# Fitting a helical minibinder to the strands of a DUF7448 domain

The site on this DUF7448 domain-containing protein is a stretch of β-strands and loops where nonpolar and aromatic side chains lie among charged ones. An 80-residue helical binder has to cover the nonpolar surface while accommodating those charges. All structures and outcomes here come from computation, and none reflects a measured affinity.

Target sequence: MPYENQRELPVLIGQVLAEVTATGDRIDFKTTDGKQYCMLHNQDCCESVSIESIVGDLNDLIGEPILVAEEVSSEGEPPPASEGSEWGGPESFTWTFYKLATRKGYVDIRWYGSSNGYYSESVDFYEILPEA

Starting binder: SLDEYEAAIAAYVDRVAEEEGFSEEARHLIRFAMYTIVTRAIYQDEDFPDYDEMSDDELEDLYDEALEYLEDRGLDELLN

Predicted starting complex, target first:
């Protein structure tokens, strides 16, 4: 996806979703007025970034205006290495949480990324623009 | 461990909602706000109690912060 199509998650606030579809490590959003968005990780090489879990019911995001849309990201060192670890150093880990709410309920889309520290572990959010 | 924090929050909100008479919509929003605050504290703050170390006083403080969270976003009217 072109980076100029990247959006911040709060652009969803006030919009009414008609469809929300999770397929593998990708979530697609379609609004009632025909806009489309997706979230996914654009693979660079050797990182691992995937949806660890989705808490809540995605259907609760449909049919009512989005009231809150927040991204919470962690960056930093992993938990302390267990005693006896031979490598002794941290690997890179990133949690990204997308938190969305309507009057019907809320969801937390939990992404987990890991790498040797040289690759992006981020999740991207794009608007899918109509094209010919 | 976020699941364990969310479970503790849900239990607390259920108790408060029985006392205050909150609607299901209000319960969802309060839980969402508390859960979001905890998520930020755990993954963006250096110090935060473990889920089994959260006292009733700490849960009440978190609840008060959640009400402010909702008010700051213009959502406090949905709690009526």
């Amino acid at each position: 996806m072109p980076y100029e199509n990247q959006r911040e998650l709060p652009v969803l606030i006030g919009q009414v979703l008609a469809e929300v579809t999770a397929t593998g490590d990708r979530i697609d959003f379609k609004t009632t007025d025909g806009k489309q968005y997706c979230m996914l990780h654009n693979q660079d090489c050797c990182e691992s970034v995937s949806i660890e879990s989705i808490v809540g019911d995605l259907n609760d995001l449909i049919g009512e205006p989005i009231l809150v849309a927040e991204e919470v990201s962690s960056e930093g060192e992993p938990p302390p290495a267990s005693e006896g670890s031979e490598w002794g150093g941290p690997e890179s880990f990133t949690w990204t949480f997308y938190k969305l709410a309507t009057r019907k309920g809320y969801v937390d889309i939990r992404w987990y990324g890991s790498s040797n520290g040289y690759y992006s572990e981020s999740v991207d959010f794009y608007e899918i623009l109509p094209e010919a | 461990s976020l699941d364990e924090y969310e479970a503790a929050i849900a239990a607390y909100v259920d108790r408060v909602a029985e006392e205050e008479g909150f609607s299901e919509e209000a319960r969802h929003l309060i839980r969402f706000a508390m859960y979001t605050i905890v998520t930020r504290a755990i993954y963006q703050d250096e110090d935060f109690p473990d889920y089994d170390e959260m006292s009733d006083d700490e849960l009440e403080d978190l609840y008060d912060e959640a009400l402010e969270y909702l008010e700051d976003r213009g959502l406090d009217e949905l709690l009526n």

The binder's second helix lies across the strands, flanked by contacts from the first and third helices and the C-terminal loop. Each candidate mutates the binder and is compared with the baseline, the best design so far.

## 1. F32V

Binder Phe32, in helix 2, packs against target Val68, Lys99, Leu100, Ala101 and Tyr106. Replacing it with valine is computed to be favorable, and the candidate becomes the baseline.

Val32 keeps target Val68, Ala101 and Tyr106. Binder Glu6 gains a salt bridge to target Arg110, though it also nears the like-charged Asp108, and binder His28 hydrogen-bonds to the target's Thr102 backbone. Binder Arg31 and Tyr35 lose contacts. The smaller side chain probably lets the helix settle more comfortably.

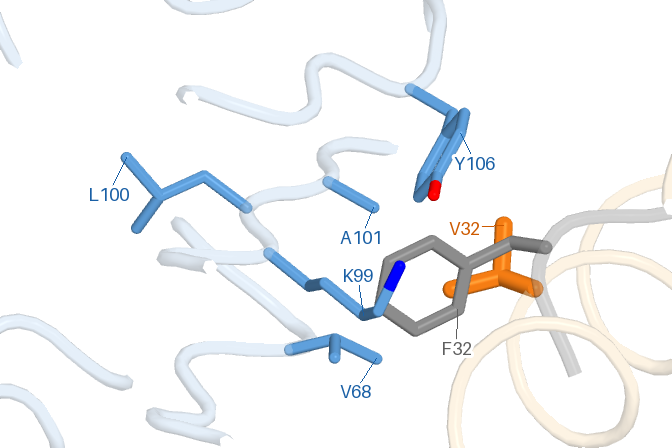
F32V near target Val68, Ala101 and Tyr106, with the old side chain gray, the new one orange and target residues blue. Only one of the repeated predictions is pictured each time, with dashes for its possible hydrogen bonds; some don't hold up in repeat predictions, and the text doesn't count them.

## 2. A8L + L29F

Binder Ala8, in helix 1, has no steady target contact, while Leu29 in helix 2 grazes target Leu67. The pair is predicted to stabilize the complex, and both mutations are carried forward.

Leu8 still makes no steady contact, but Phe29 spreads over target Leu67, Val68, Thr102 and Arg103. The ring's added coverage is the likelier cause, although neither mutation is tested alone.

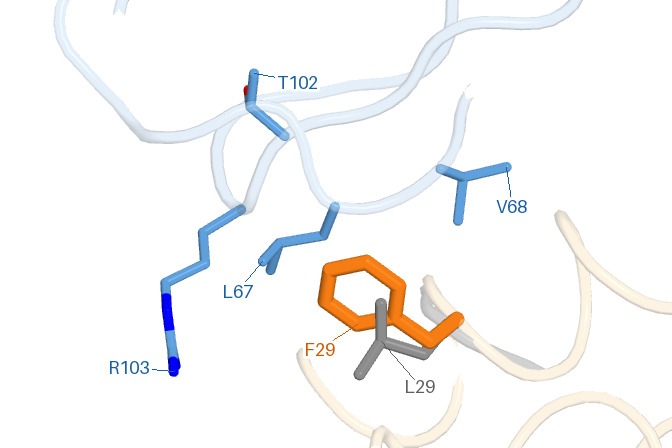
L29F beside target Leu67, Val68, Thr102 and Arg103.

## 3. L2R + L75N

Binder Leu2, in helix 1, rests on target Phe97 and Arg110, and Leu75 in the C-terminal loop rests on target Leu67. These mutations are computed to be strongly unfavorable, so the baseline stays.

No reliable binding arrangement emerges. Both changes replace a nonpolar contact with a polar group, and the new arginine may be repelled by target Arg110.

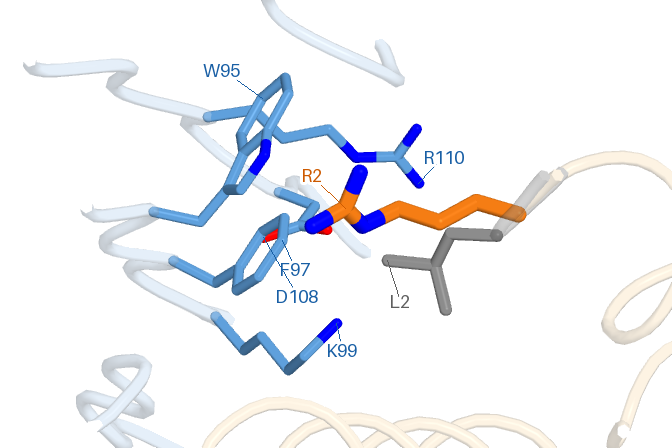
L2R overlaid on the baseline pose, near target Phe97 and Arg110.

## 4. L2D + Y69N

Binder Leu2 covers target Phe97 and Arg110, while Tyr69 in helix 3 packs against and hydrogen-bonds to target Glu70. The prediction is a large destabilization of the complex, and neither mutation is kept.

Neither Asp2 nor Asn69 holds a steady contact, and binder Glu6 loses its bonds to target Lys99 and Tyr106. The short polar replacements apparently weaken two separate supports.

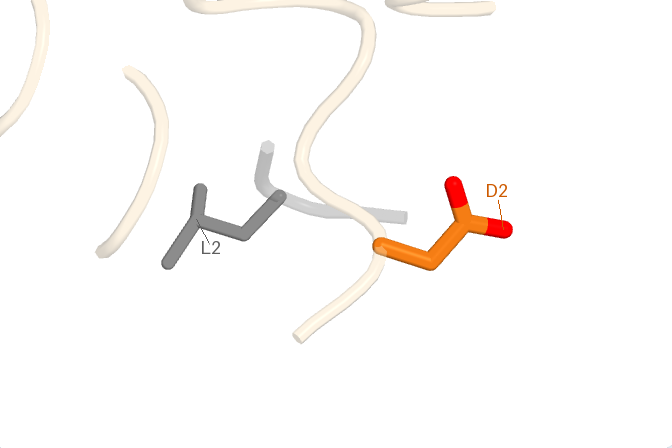
L2D with the old binder overlaid on the new pose, where no target residue is close enough to draw.

## 5. T36Q + Q44H

In helix 2, binder Thr36 packs on target Glu70 and Lys99, and Gln44 hydrogen-bonds to the target's Ser73 backbone. The candidate is predicted to destabilize the complex severely and is dropped.

The binder's placement becomes uncertain. A long, polar glutamine may fit poorly where compact threonine sat, but this pair cannot separate the two effects.

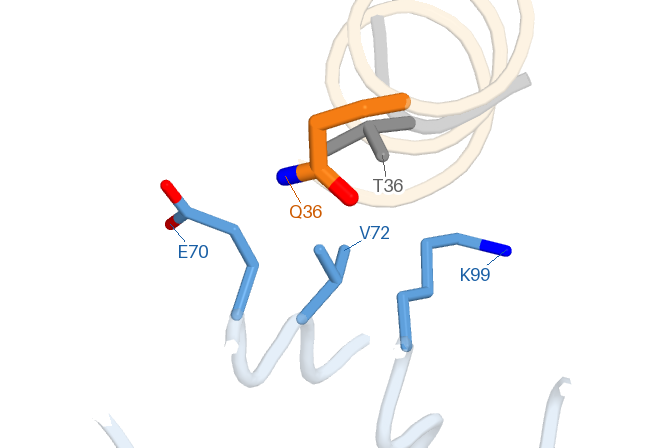
T36Q near target Glu70, Val72 and Lys99.

## 6. E6D

Binder Glu6, in helix 1, forms salt bridges with target Lys99 and Arg110, hydrogen-bonds to Tyr106 and lies near Asp108. Shortening it by one methylene is computed to be highly unfavorable, so glutamate stays.

Asp6 keeps the hydrogen bond but loses both salt bridges. Since the charge is unchanged, reach appears to be what matters.

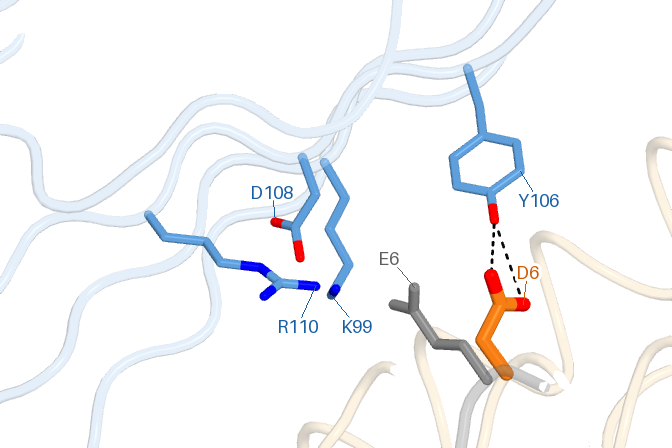
E6D among target Lys99, Tyr106, Asp108 and Arg110.

## 7. T36I + L78Y

Binder Thr36 lies against target Glu70 and Lys99, and Leu78 in the C-terminal loop only brushes target Leu67 and Arg103. Together the mutations are computed to be favorable, and both enter the baseline.

Ile36 keeps the same partners, and Tyr78 packs more fully on its own. The gain comes despite binder Glu6 losing its bonds to target Lys99 and Tyr106. Isoleucine retains threonine's β-branching and may better cover the hydrocarbon stems of the charged side chains, though either mutation could be responsible.

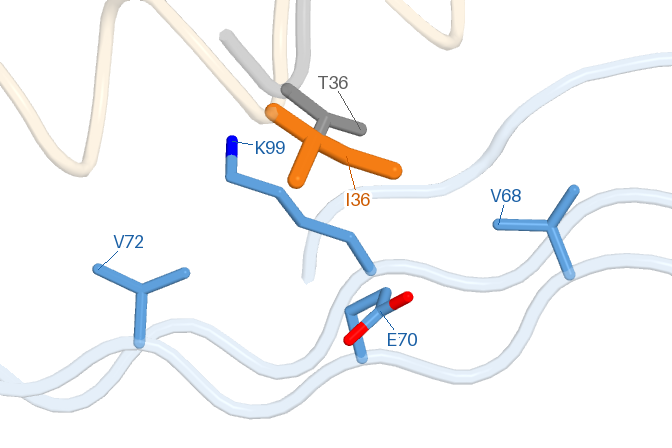
T36I beside target Val68, Glu70, Val72 and Lys99.

## 8. D3S

Binder Asp3, in helix 1, forms a salt bridge with target Arg110. Serine leaves the predicted stability essentially unchanged and is not adopted.

Ser3 has no steady target contact. The bridge seems dispensable, perhaps because binder Glu6 also pairs with that arginine.

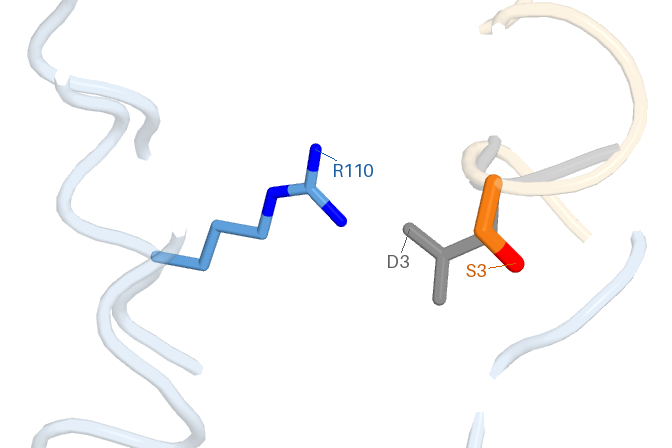
D3S near target Arg110.

## 9. L2E + H28Y

Binder Leu2 packs on target Phe97 and Arg110. His28, in helix 2, hydrogen-bonds to the target's Thr102 backbone and touches Arg103 and Gly105. This combination is computed to be unfavorable, and the baseline holds.

Glu2 keeps leucine's partners, and Tyr28 adds hydrogen bonds to the target backbone at Gly105 and Tyr106. However, binder Val32 loses target Ala101. The larger ring may nudge the helix away, or a charge may suit target Phe97 poorly.

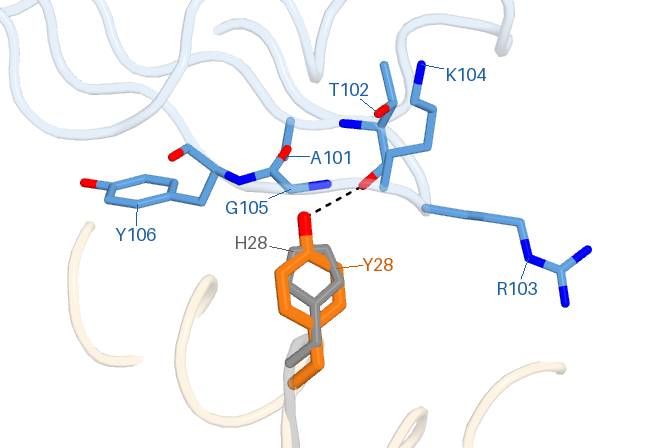
H28Y beside the target segment from Ala101 to Tyr106.

## 10. E25A + I36Q

Binder Glu25, in helix 2, forms a salt bridge with target Arg103, while Ile36 covers target Glu70 and Lys99. A sharp destabilization is predicted, and both mutations are discarded.

No dependable pose is found. Alanine cannot make the bridge, and glutamine at binder position 36 appears in a second poor candidate, so both are suspect.

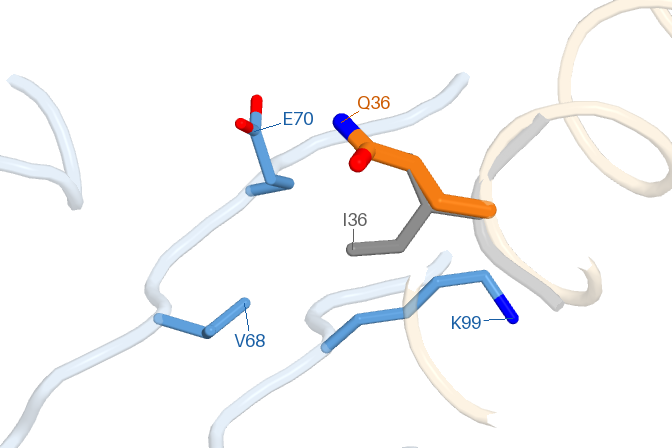
I36Q overlaid on the baseline pose, near target Val68, Glu70 and Lys99.

## 11. R73K

Binder Arg73, in helix 3, pairs with target Glu70. Lysine is computed to be neutral, and the baseline keeps arginine.

Lys73 makes the same salt bridge, suggesting that either long, positive side chain serves.

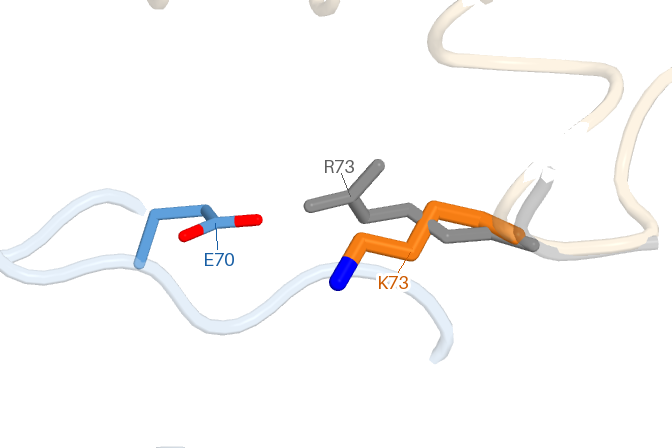
R73K next to target Glu70.

## 12. Q44L + L75Y

Binder Gln44 hydrogen-bonds to the target's Ser73 backbone and touches Glu75, while binder Leu75 packs on target Leu67. The result is computed to be very unfavorable and is not carried forward.

The binder has no well-defined placement. Leucine's side chain cannot make the hydrogen bond, and tyrosine may be too bulky beside target Leu67.

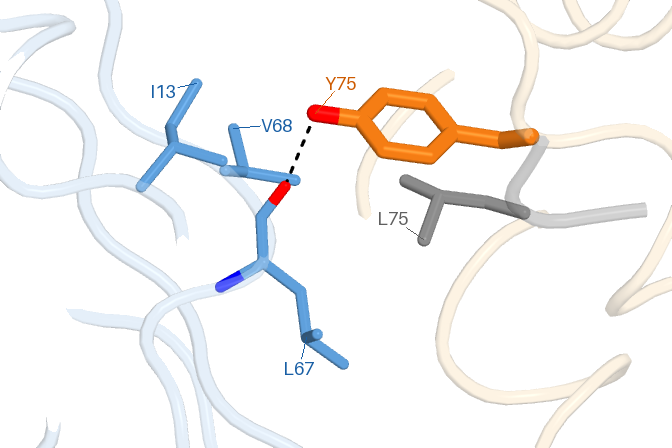
L75Y near target Ile13, Leu67 and Val68.

## 13. E25D + I36K

Binder Glu25 bridges to target Arg103, and Ile36 sits against target Glu70 and Lys99. These mutations are predicted to destabilize the complex greatly, leaving the baseline in place.

The pose is again unresolved. Aspartate may fall short of the arginine, while the new lysine would bring positive charge close to target Lys99.

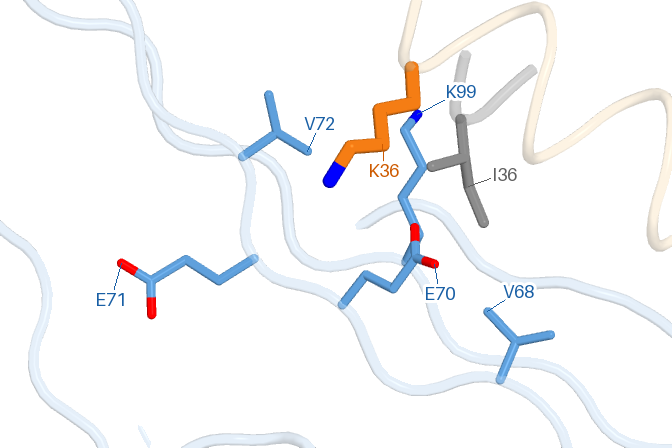
I36K among target Val68, Glu70, Val72 and Lys99.

## 14. E4Q + T39V

Binder Glu4, in helix 1, has no steady target contact. Thr39, in helix 2, packs on target Val72, Phe97 and Lys99 and hydrogen-bonds to that lysine. The pair is computed to be unfavorable and is set aside.

Gln4 remains out of contact. Val39 preserves the packing but lacks the hydrogen bond, and binder Gln44 loses its bond to target Ser73. The missing hydroxyl is the likelier cause, though it is not isolated.

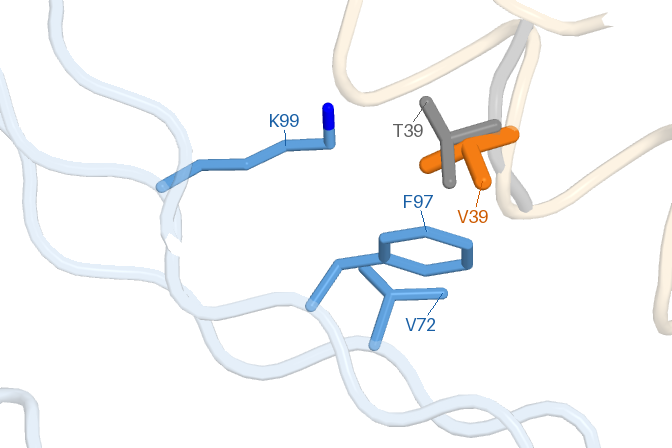
T39V against target Val72, Phe97 and Lys99.

## 15. Y43L + Q44H

Binder Tyr43, in helix 2, packs on target Ser74, Trp95 and Phe97, while Gln44 contacts the target's Ser73 backbone and Glu75. Predicted stability is about the same, so the baseline stands.

Leu43 gives up target Trp95 but picks up Val72 and Ser73, and His44 retains the backbone hydrogen bond. Histidine's acceptance here points toward T36Q as the problem in candidate 5.

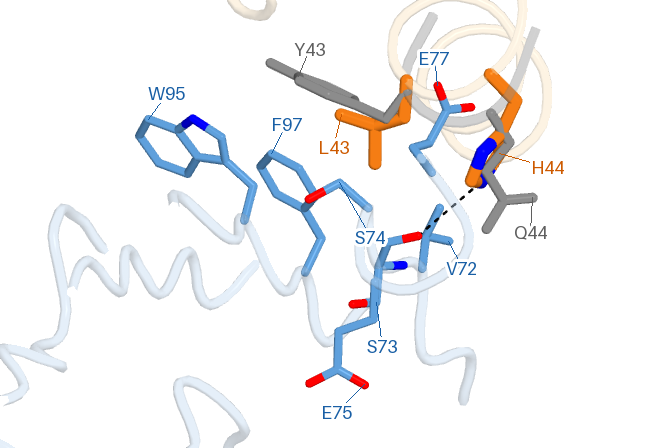
Y43L + Q44H near target Val72, Ser73, Ser74, Trp95 and Phe97.

## 16. S1G + Y78L

Binder Ser1, at the N-terminus, has no steady target contact, and Tyr78 packs on target Leu67 and Arg103. The candidate is computed to be neutral and is not adopted.

Gly1 makes no steady contact either. Leu78 only skims the target, while binder Phe29 gains packing on target Val68 and Thr102. Tyrosine thus seems optional, suggesting that Ile36 supplies most of the gain in candidate 7.

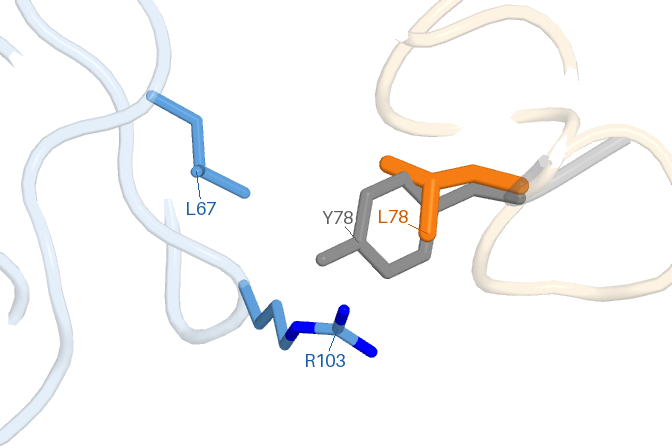
Y78L beside target Leu67 and Arg103.

## 17. V32F + Y78F

Binder Val32 contacts target Val68, Ala101 and Tyr106, while Tyr78 covers target Leu67 and Arg103. The complex is predicted to be much less stable, and both mutations are dropped.

Phe78 keeps tyrosine's partners. Phe32 again reaches target Lys99 and Leu100, and binder Tyr35 shifts from target Tyr106 toward Asp108 and Arg110. Together with candidate 1, this suggests that bulk at position 32 seats the helix less well despite adding contacts.

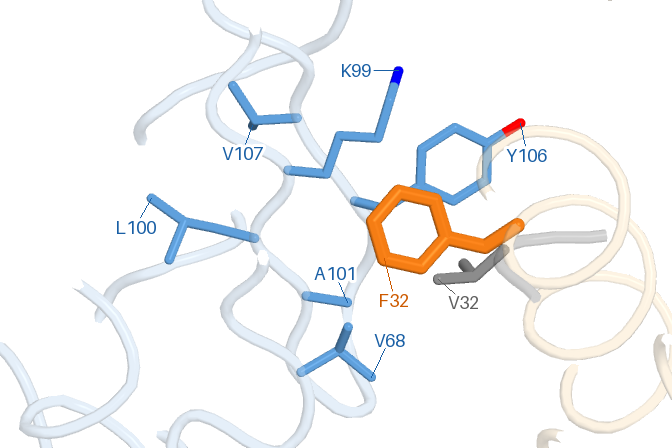
V32F among target Val68, Lys99, Leu100, Ala101 and Tyr106.

## 18. E25L + L75R

Binder Glu25 pairs with target Arg103, and Leu75 lies against target Leu67. Changing both is computed to be strongly unfavorable, so the baseline remains.

No trustworthy pose results. Plausibly, both losing the salt bridge and placing a charge against nonpolar surface are costly.

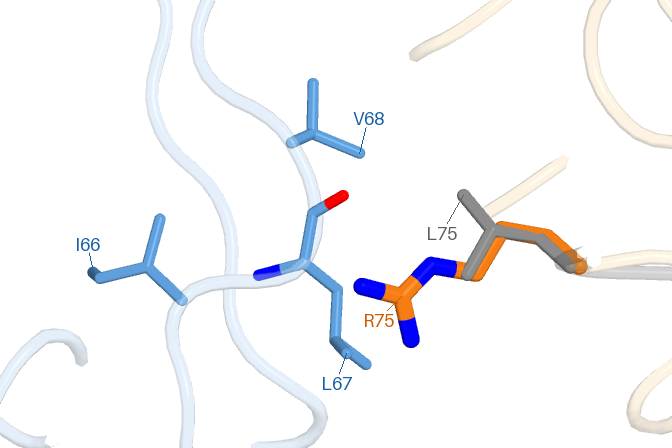
L75R overlaid on the baseline pose, near target Ile66, Leu67 and Val68.

## What this target wants

The best design is candidate 7, carrying A8L + L29F + F32V + T36I + L78Y. It is computed to be far more favorable than the start, and its interface is predicted with confidence.

Final binder: SLDEYEALIAAYVDRVAEEEGFSEEARHFIRVAMYIIVTRAIYQDEDFPDYDEMSDDELEDLYDEALEYLEDRGLDEYLN

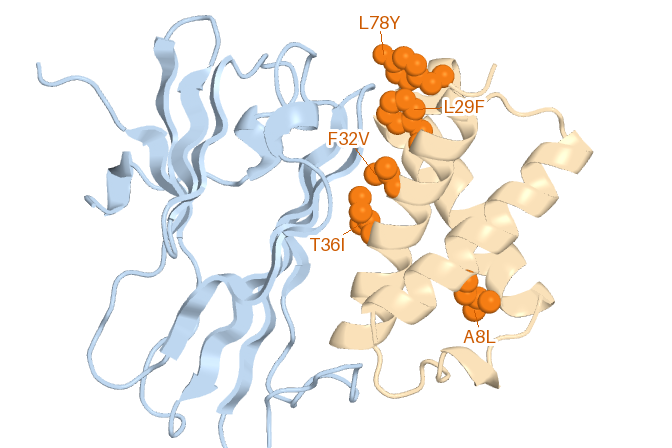
The final complex, with the target pale blue, the binder pale orange and side chains that differ from the start as orange spheres.

The predictions favor an interface carried by binder helix 2: an aromatic ring at 29 over target Leu67, compact valine at 32 against target Val68, Ala101 and Tyr106, and branched, nonpolar isoleucine at 36 against target Glu70 and Lys99. Binder position 39 appears to want threonine's hydroxyl for target Lys99, and 44 a side chain that can hydrogen-bond to the target's Ser73 backbone.

Around that core, they favor a full-length glutamate at binder position 6 for target Arg110. They also support keeping binder Leu2, Glu25, His28, Tyr69 and Leu75, although these are only changed alongside other mutations. Binder positions 3, 43, 73 and 78 tolerate the replacements seen in the neutral candidates.

The changes to avoid, by these predictions, are phenylalanine at binder position 32, long polar or charged side chains at 36, a shortened acid at 6, and charges in place of the flanking leucines. Fit and reach appear to matter more than simply adding contacts.